# Designing a minibinder against a DprA winged helix domain-containing protein

Target sequence, from a DprA winged helix domain-containing protein: MNRDDTYLLLWYINGIGYKTIKKLEEYLEGNIENIWEAEKCDIYKIPNISSKIKESIVQYRGLSYLDEIKGKLKEKDIKYITLNDCRYPNKLKNIYDPPYVIFVKGNESIIDDFSIAMVGSRKASGYGTWCAKKISEELSNIGINIVSGLALGIDYYSHVGALKGKSNTIGVLGSSIDKPYPKENIKLIDEIVRSGGAIISEYPLGLGAKPAYFPMRNRIISAISDGVLVVEAAQKSGALITVDYALEHGKNVFAVPGNINSFMSSGCNKIIKEGAKMVTSIEDILQEYNIEIDSNINEDNILSLENDECTVTNILKKYGSLHVDLISSYTNINIKDILGILNILEIKGIVMDLGNKIYTINT

Starting binder, 73 residues: MELTEEQFEEFLEVALELYKLEFSDDDDDDLEDIADLFAQYERLLRKYGLEDLVDPEDMIEFMKKILEEYKKR

The binder lays its second helix across a largely nonpolar stretch of the target that includes P211, A212, F214, P215 and I241. Around it lie the aromatic Y181 and Y245, the basic K19, R122 and K236, and the acidic D244 and E248. Labels like these always denote target residues, while binder residues are given by position.

All structures and binding effects here come from prediction, not from laboratory measurement. Each variant is made from and compared with the reference, the best design up to that point.

## The first half of helix 2 and the loop near K19

What is the net effect of changing L to M at position 31 and D to Q at position 55? A net gain in predicted binding, so this variant becomes the reference. Methionine meets the same residues as leucine did: Y181, A209, K210, P211 and F214. Its flexible, unbranched chain may fit among them more comfortably. In the loop after helix 2, glutamine rests against K19, where aspartate formed a salt bridge. The contacts offer no clear explanation, and neither mutation can be credited alone.

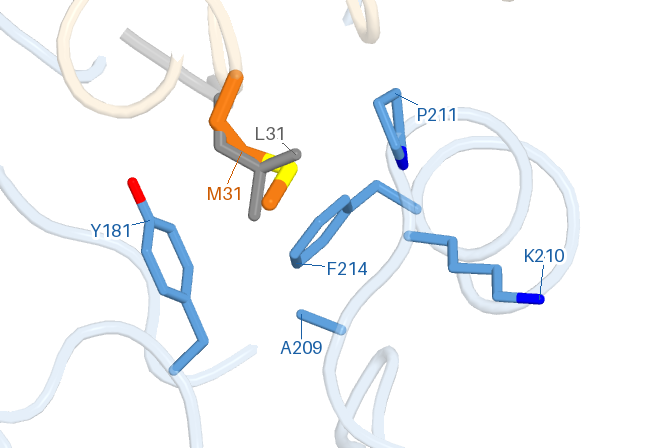
L to M at position 31 beside Y181, A209, K210, P211 and F214, with the old side chain gray, the new one orange and target residues blue. Throughout, dashed lines are the polar contacts of just the one model drawn; the text counts only contacts that most of the models share.

Is E to D at position 32, together with I to M at position 34, harmful or helpful? Helpful, according to the prediction, and both mutations are carried forward. In the reference, glutamate lies against R122 and Y181 and hydrogen-bonds to the tyrosine. Aspartate keeps these contacts and adds a salt bridge to R122, perhaps because the shorter chain places its charge better. Position 34 touches P211 with either side chain. The salt bridge is a plausible source of the gain, though its effect is not isolated.

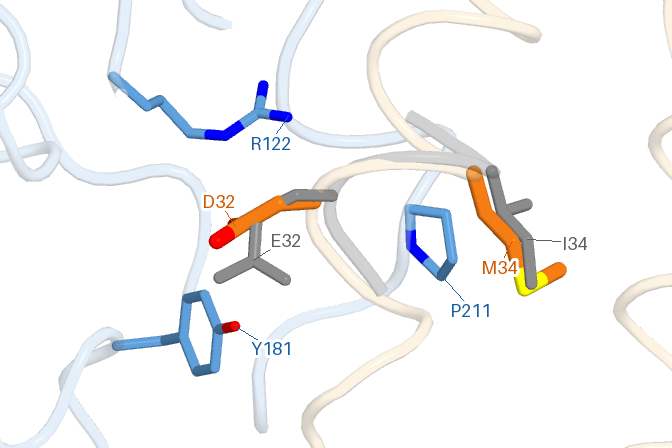
E to D at position 32 and I to M at position 34, with R122, Y181 and P211.

Does M to Q at position 34 enhance binding? No, predicted binding is essentially unaltered, and methionine stays. Glutamine is similar in length and also reaches P211. Its polar tip seems to cost nothing, which suggests that this position is not deeply buried.

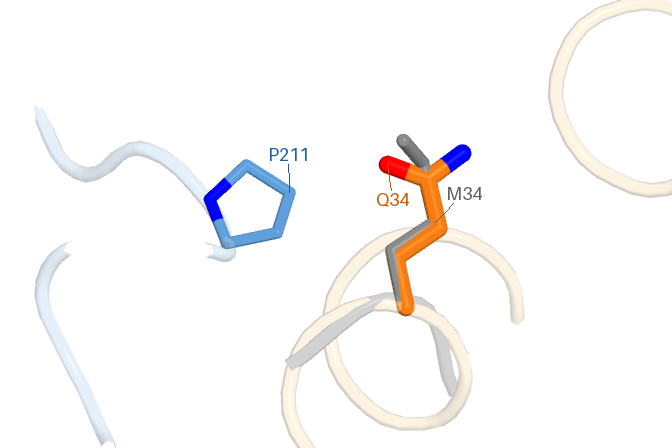
M to Q at position 34, with P211.

Should we expect D to A at position 32, with M to D at position 34, to leave binding intact or change it? Expect a large change for the worse, so the reference stands. Alanine still touches R122 but gives up the salt bridge and all contact with Y181. Aspartate at position 34 brings a charge next to the nonpolar ring of P211. Farther along the helix, the glutamine at position 40 loses its hydrogen bond to the K236 backbone. Removing the acid at position 32 is a likely cause, but the new acid may contribute.

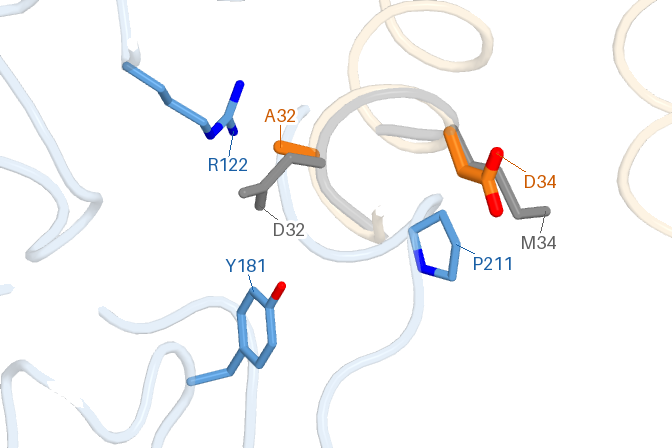
D to A at position 32 and M to D at position 34, with R122, Y181 and P211.

What does D to E at position 28 do to binding? It leaves predicted binding about the same and is not kept. This position hydrogen-bonds to Y181 through its backbone in the reference, but has no consistent target contact as glutamate. That bond appears to be dispensable.

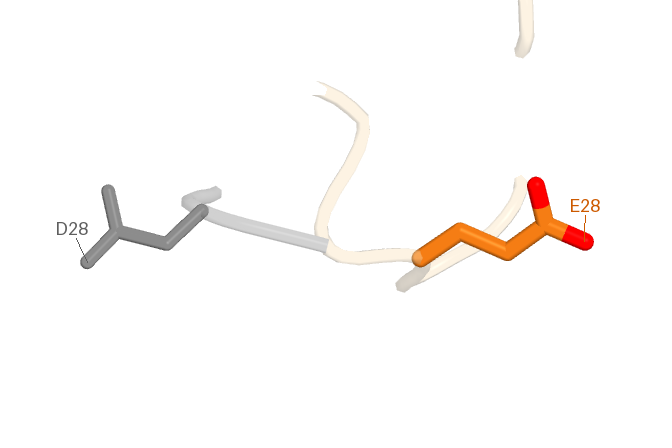
D to E at position 28, with the old binder overlaid on the new pose and no target residue near enough to draw.

Can a variant with M to I at position 34 and D to I at position 52 out-bind the reference? No, it is predicted to fall short, and both mutations are dropped. Isoleucine at position 34 still meets P211. At loop position 52, the backbone hydrogen bond to K19 gives way to a glancing contact, and position 55 also loses touch with that lysine. A new salt bridge from the glutamate at position 13 to K236 does not make up the difference. A branched, nonpolar residue may unsettle the loop, although the return to isoleucine at position 34 could also matter.

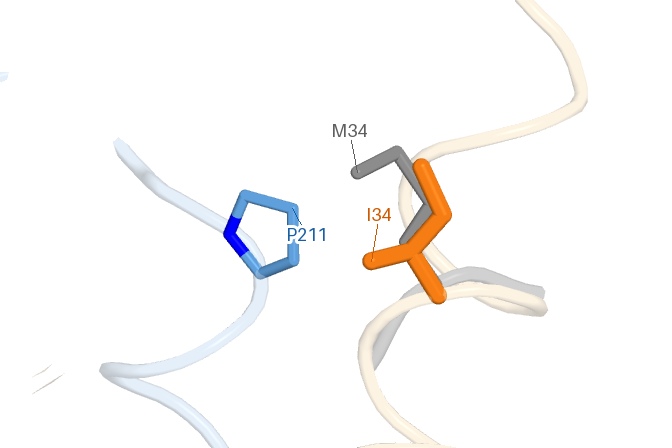
M to I at position 34, with P211.

What is the net effect of M to A at position 34? No real net effect is predicted, and the reference is unchanged. Even a methyl group maintains contact with P211. Taken with the glutamine result, this suggests that the length of methionine adds little here.

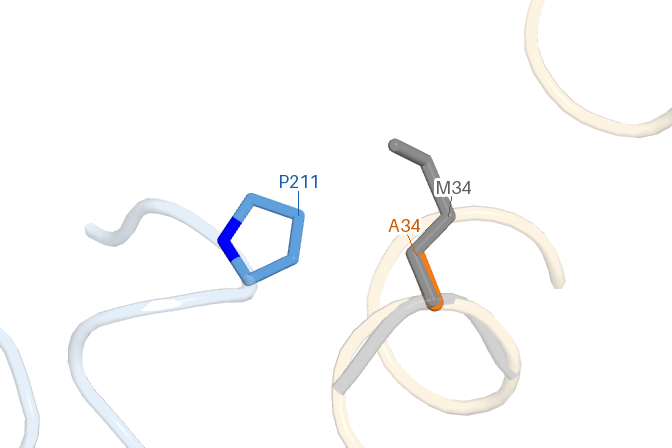
M to A at position 34, with P211.

## The second half of helix 2

Is F to Y at position 38, combined with R to H at position 43, harmful or helpful? Neither, apparently: computed binding holds level, and the pair is not adopted. Tyrosine sits against P211 and A212 as phenylalanine does, so there seems to be room for a hydroxyl. Histidine replaces arginine's salt bridge to D244 with a hydrogen bond and loses the packing against L240 and I241. A shorter polar partner for D244 may suffice, unless the two mutations offset each other.

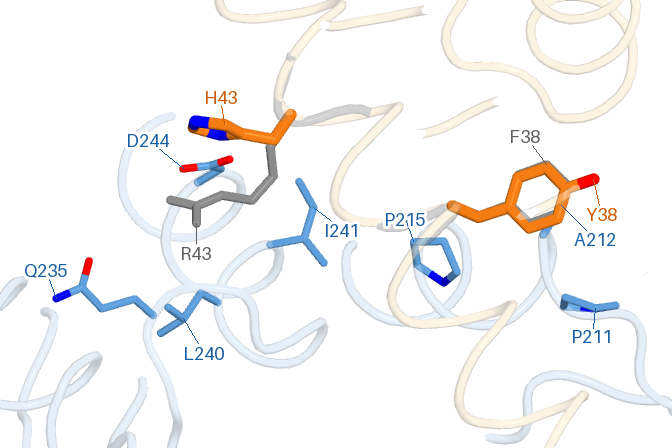
F to Y at position 38 and R to H at position 43, with target residues including P211, A212, L240, I241 and D244.

Does E to A at position 42 enhance binding? Yes, it enhances predicted binding, and this variant is the new reference. Glutamate lies against I241 and Y245 and hydrogen-bonds to the tyrosine, whereas alanine only grazes I241. The alanine at position 39 also loses contact with I241, and the arginine at position 46 loses its hydrogen bond to Y245.

These losses do not explain an improvement. One possibility is that glutamate pays a price for holding a charge against nonpolar I241, on a helix that already carries the acids D244 and E248. Alanine would remove that cost, and it also favors helical structure.

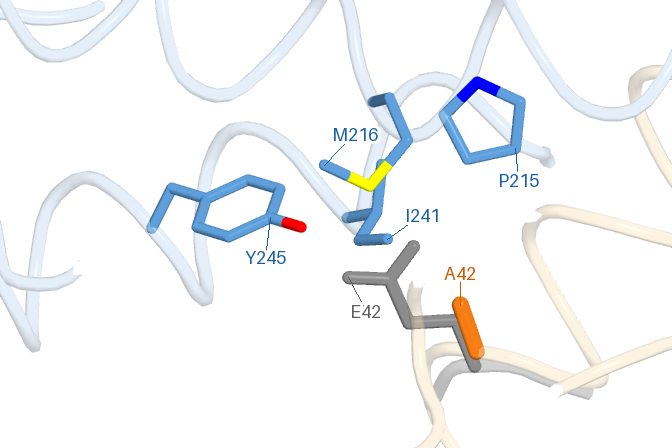
E to A at position 42, with P215, M216, I241 and Y245.

## The polar margins

Should we expect D to S at position 52 to leave binding intact or change it? Expect it to stay intact, with aspartate remaining in the reference. Serine preserves the backbone hydrogen bond to K19 but loses the hydrogen bond that aspartate makes to Y96 in the current reference. The salt bridge from position 13 to K236 appears again. The charge at position 52 thus seems optional, and a small polar residue may be enough to hold the loop in place.

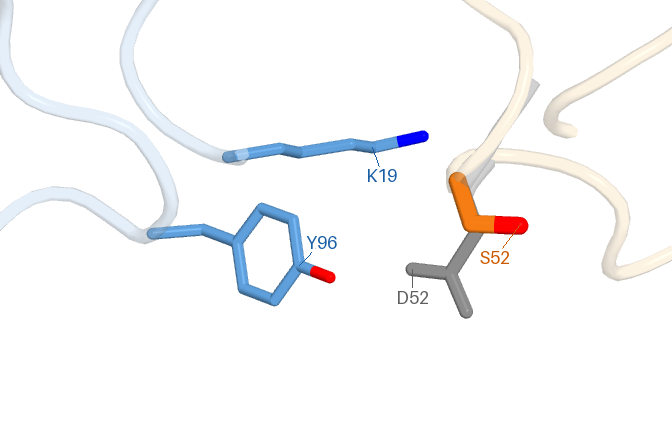
D to S at position 52, with K19 and Y96.

What does D to E at position 33 do to binding? Predicted binding is effectively unchanged, so the mutation is set aside. Aspartate here pairs with R122 in the starting design, but by this stage neither acid makes a lasting contact with the target. The extra length has no evident use.

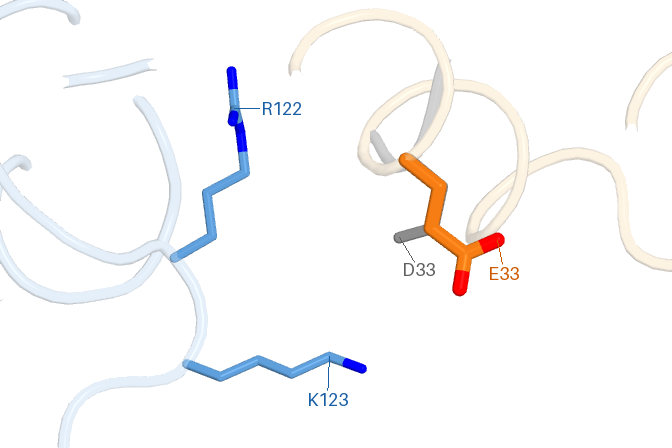
D to E at position 33, with R122 and K123.

Can R to K at position 46, with V to L at position 54, out-bind the reference? No, the prediction is a tie, and the reference stays. Lysine retains arginine's salt bridge to E248 and its contact with Y245, and also touches D244. Either long, basic side chain seems to suit this acidic edge. In the loop, valine only brushes M216, and leucine does no more than brush M216 and Y245.

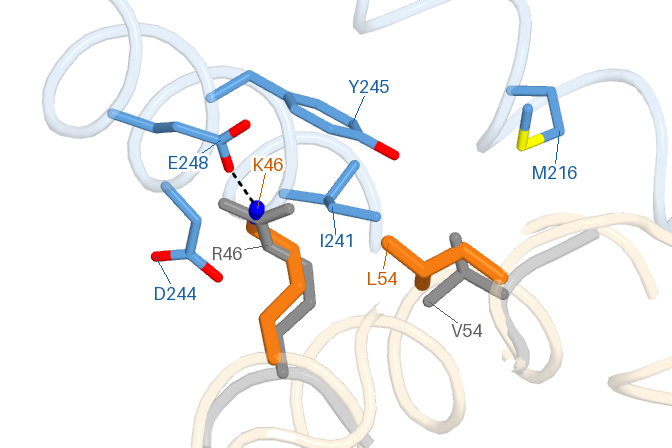
R to K at position 46 and V to L at position 54, with M216, I241, D244, Y245 and E248.

## The surface from A209 to M216 and its neighbors

What is the net effect of P to F at position 56? A net loss in predicted binding, so proline is retained. At the start of helix 3, proline nestles against A212, Y213 and M216. Phenylalanine keeps the first two but trades M216 for K210. The larger ring may be too bulky for the same spot, and the binder also loses a rigid residue well suited to beginning a helix.

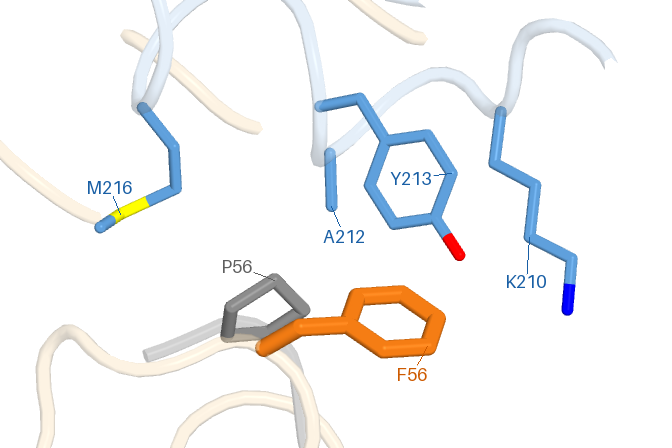
P to F at position 56, with K210, A212, Y213 and M216.

Is A to E at position 39, paired with R to Q at position 43, harmful or helpful? Neither, as far as the prediction shows, and the pair is not carried forward. Glutamate keeps alanine's contacts with P215 and G238, reaches F214 and I241, hydrogen-bonds to N218 and forms a salt bridge with R122. Glutamine still lies along L240 and I241, with a hydrogen bond to D244 in place of the salt bridge.

Elsewhere, position 33 pairs with K123, position 42 touches P215 and position 46 touches I241. However, position 32 loses its salt bridge to R122, position 31 leaves F214, and the alanine at position 35 leaves P211. The new contacts appear to come at the expense of existing ones.

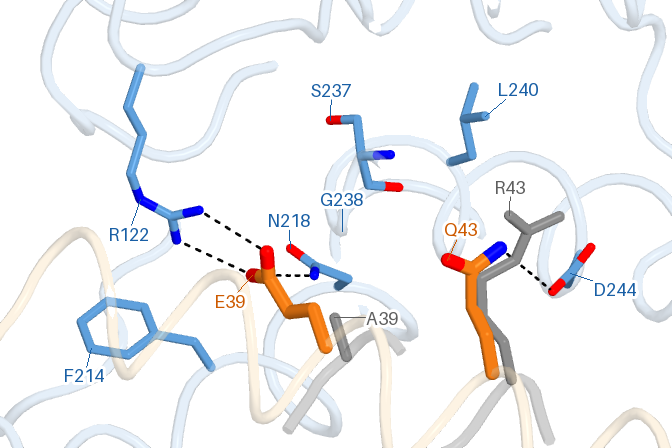
A to E at position 39 and R to Q at position 43, with target residues including R122, F214, N218, G238, L240 and D244.

Does M to R at position 31, with R to Y at position 43, enhance binding? No, it greatly reduces predicted binding, and the reference stands. Of methionine's partners, arginine keeps only Y181 and abandons A209, K210, P211 and F214. A positive charge is probably a poor match for this largely nonpolar patch flanked by a lysine. Tyrosine touches I241 and D244 but loses L240 and, unlike histidine or glutamine, makes no polar bond to D244.

Position 32 also loses its salt bridge to R122, and position 39 its contact with P215. New contacts from positions 13, 33 and 42 to K236, K123 and P215, respectively, do not compensate. Either mutation, or both, could drive the drop.

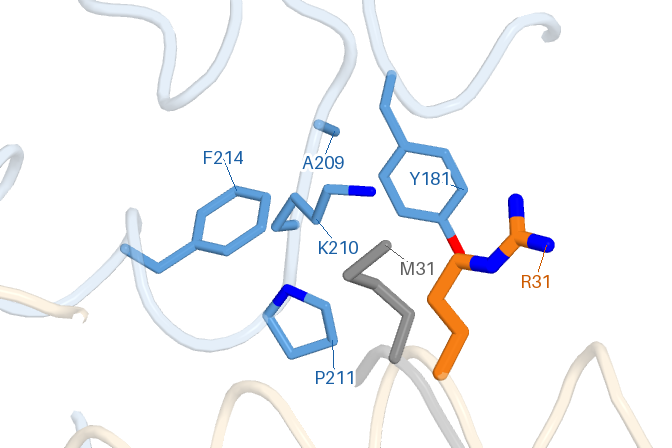
M to R at position 31, with Y181, A209, K210, P211 and F214.

## The resulting design and the target's preferences

The best design carries L to M at position 31, E to D at position 32, I to M at position 34, E to A at position 42 and D to Q at position 55. It is predicted to bind far better than the starting binder, and its interface is modelled with confidence.

Final sequence: MELTEEQFEEFLEVALELYKLEFSDDDDDDMDDMADLFAQYARLLRKYGLEDLVQPEDMIEFMKKILEEYKKR

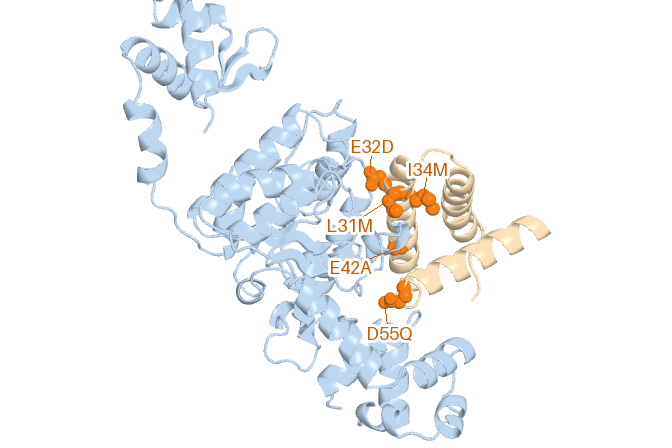
The whole final complex, with the target pale blue, the binder pale orange and the side chains that differ from the start as orange spheres.

The predictions favor nonpolar contact with the target from A209 to M216. Methionine at position 31 fits between Y181 and F214, an aromatic ring at position 38 covers P211 and A212, and proline at position 56 meets A212, Y213 and M216. Alanines at positions 35 and 39 lie close against this surface, and alanine is preferred to glutamate at position 42. Position 34 accepts methionine, glutamine or alanine.

Around this center, the favored design complements the target's charges. Aspartates at positions 32 and 36 engage R122, arginine or lysine at position 46 meets E248, and position 43 offers D244 a positive charge or a hydrogen bond. Glutamine at position 40 bonds to the K236 backbone. Near K19, the design uses a small polar residue at position 52, glutamine at position 55 and aspartate at position 58.

The clearest things to avoid are phenylalanine at position 56 and glutamate at position 42, since each is compared on its own. The predictions also disfavor three pairs: arginine at position 31 with tyrosine at 43, alanine at 32 with aspartate at 34, and isoleucine at both 34 and 52. Extra contacts alone do not reliably improve predicted binding to this target.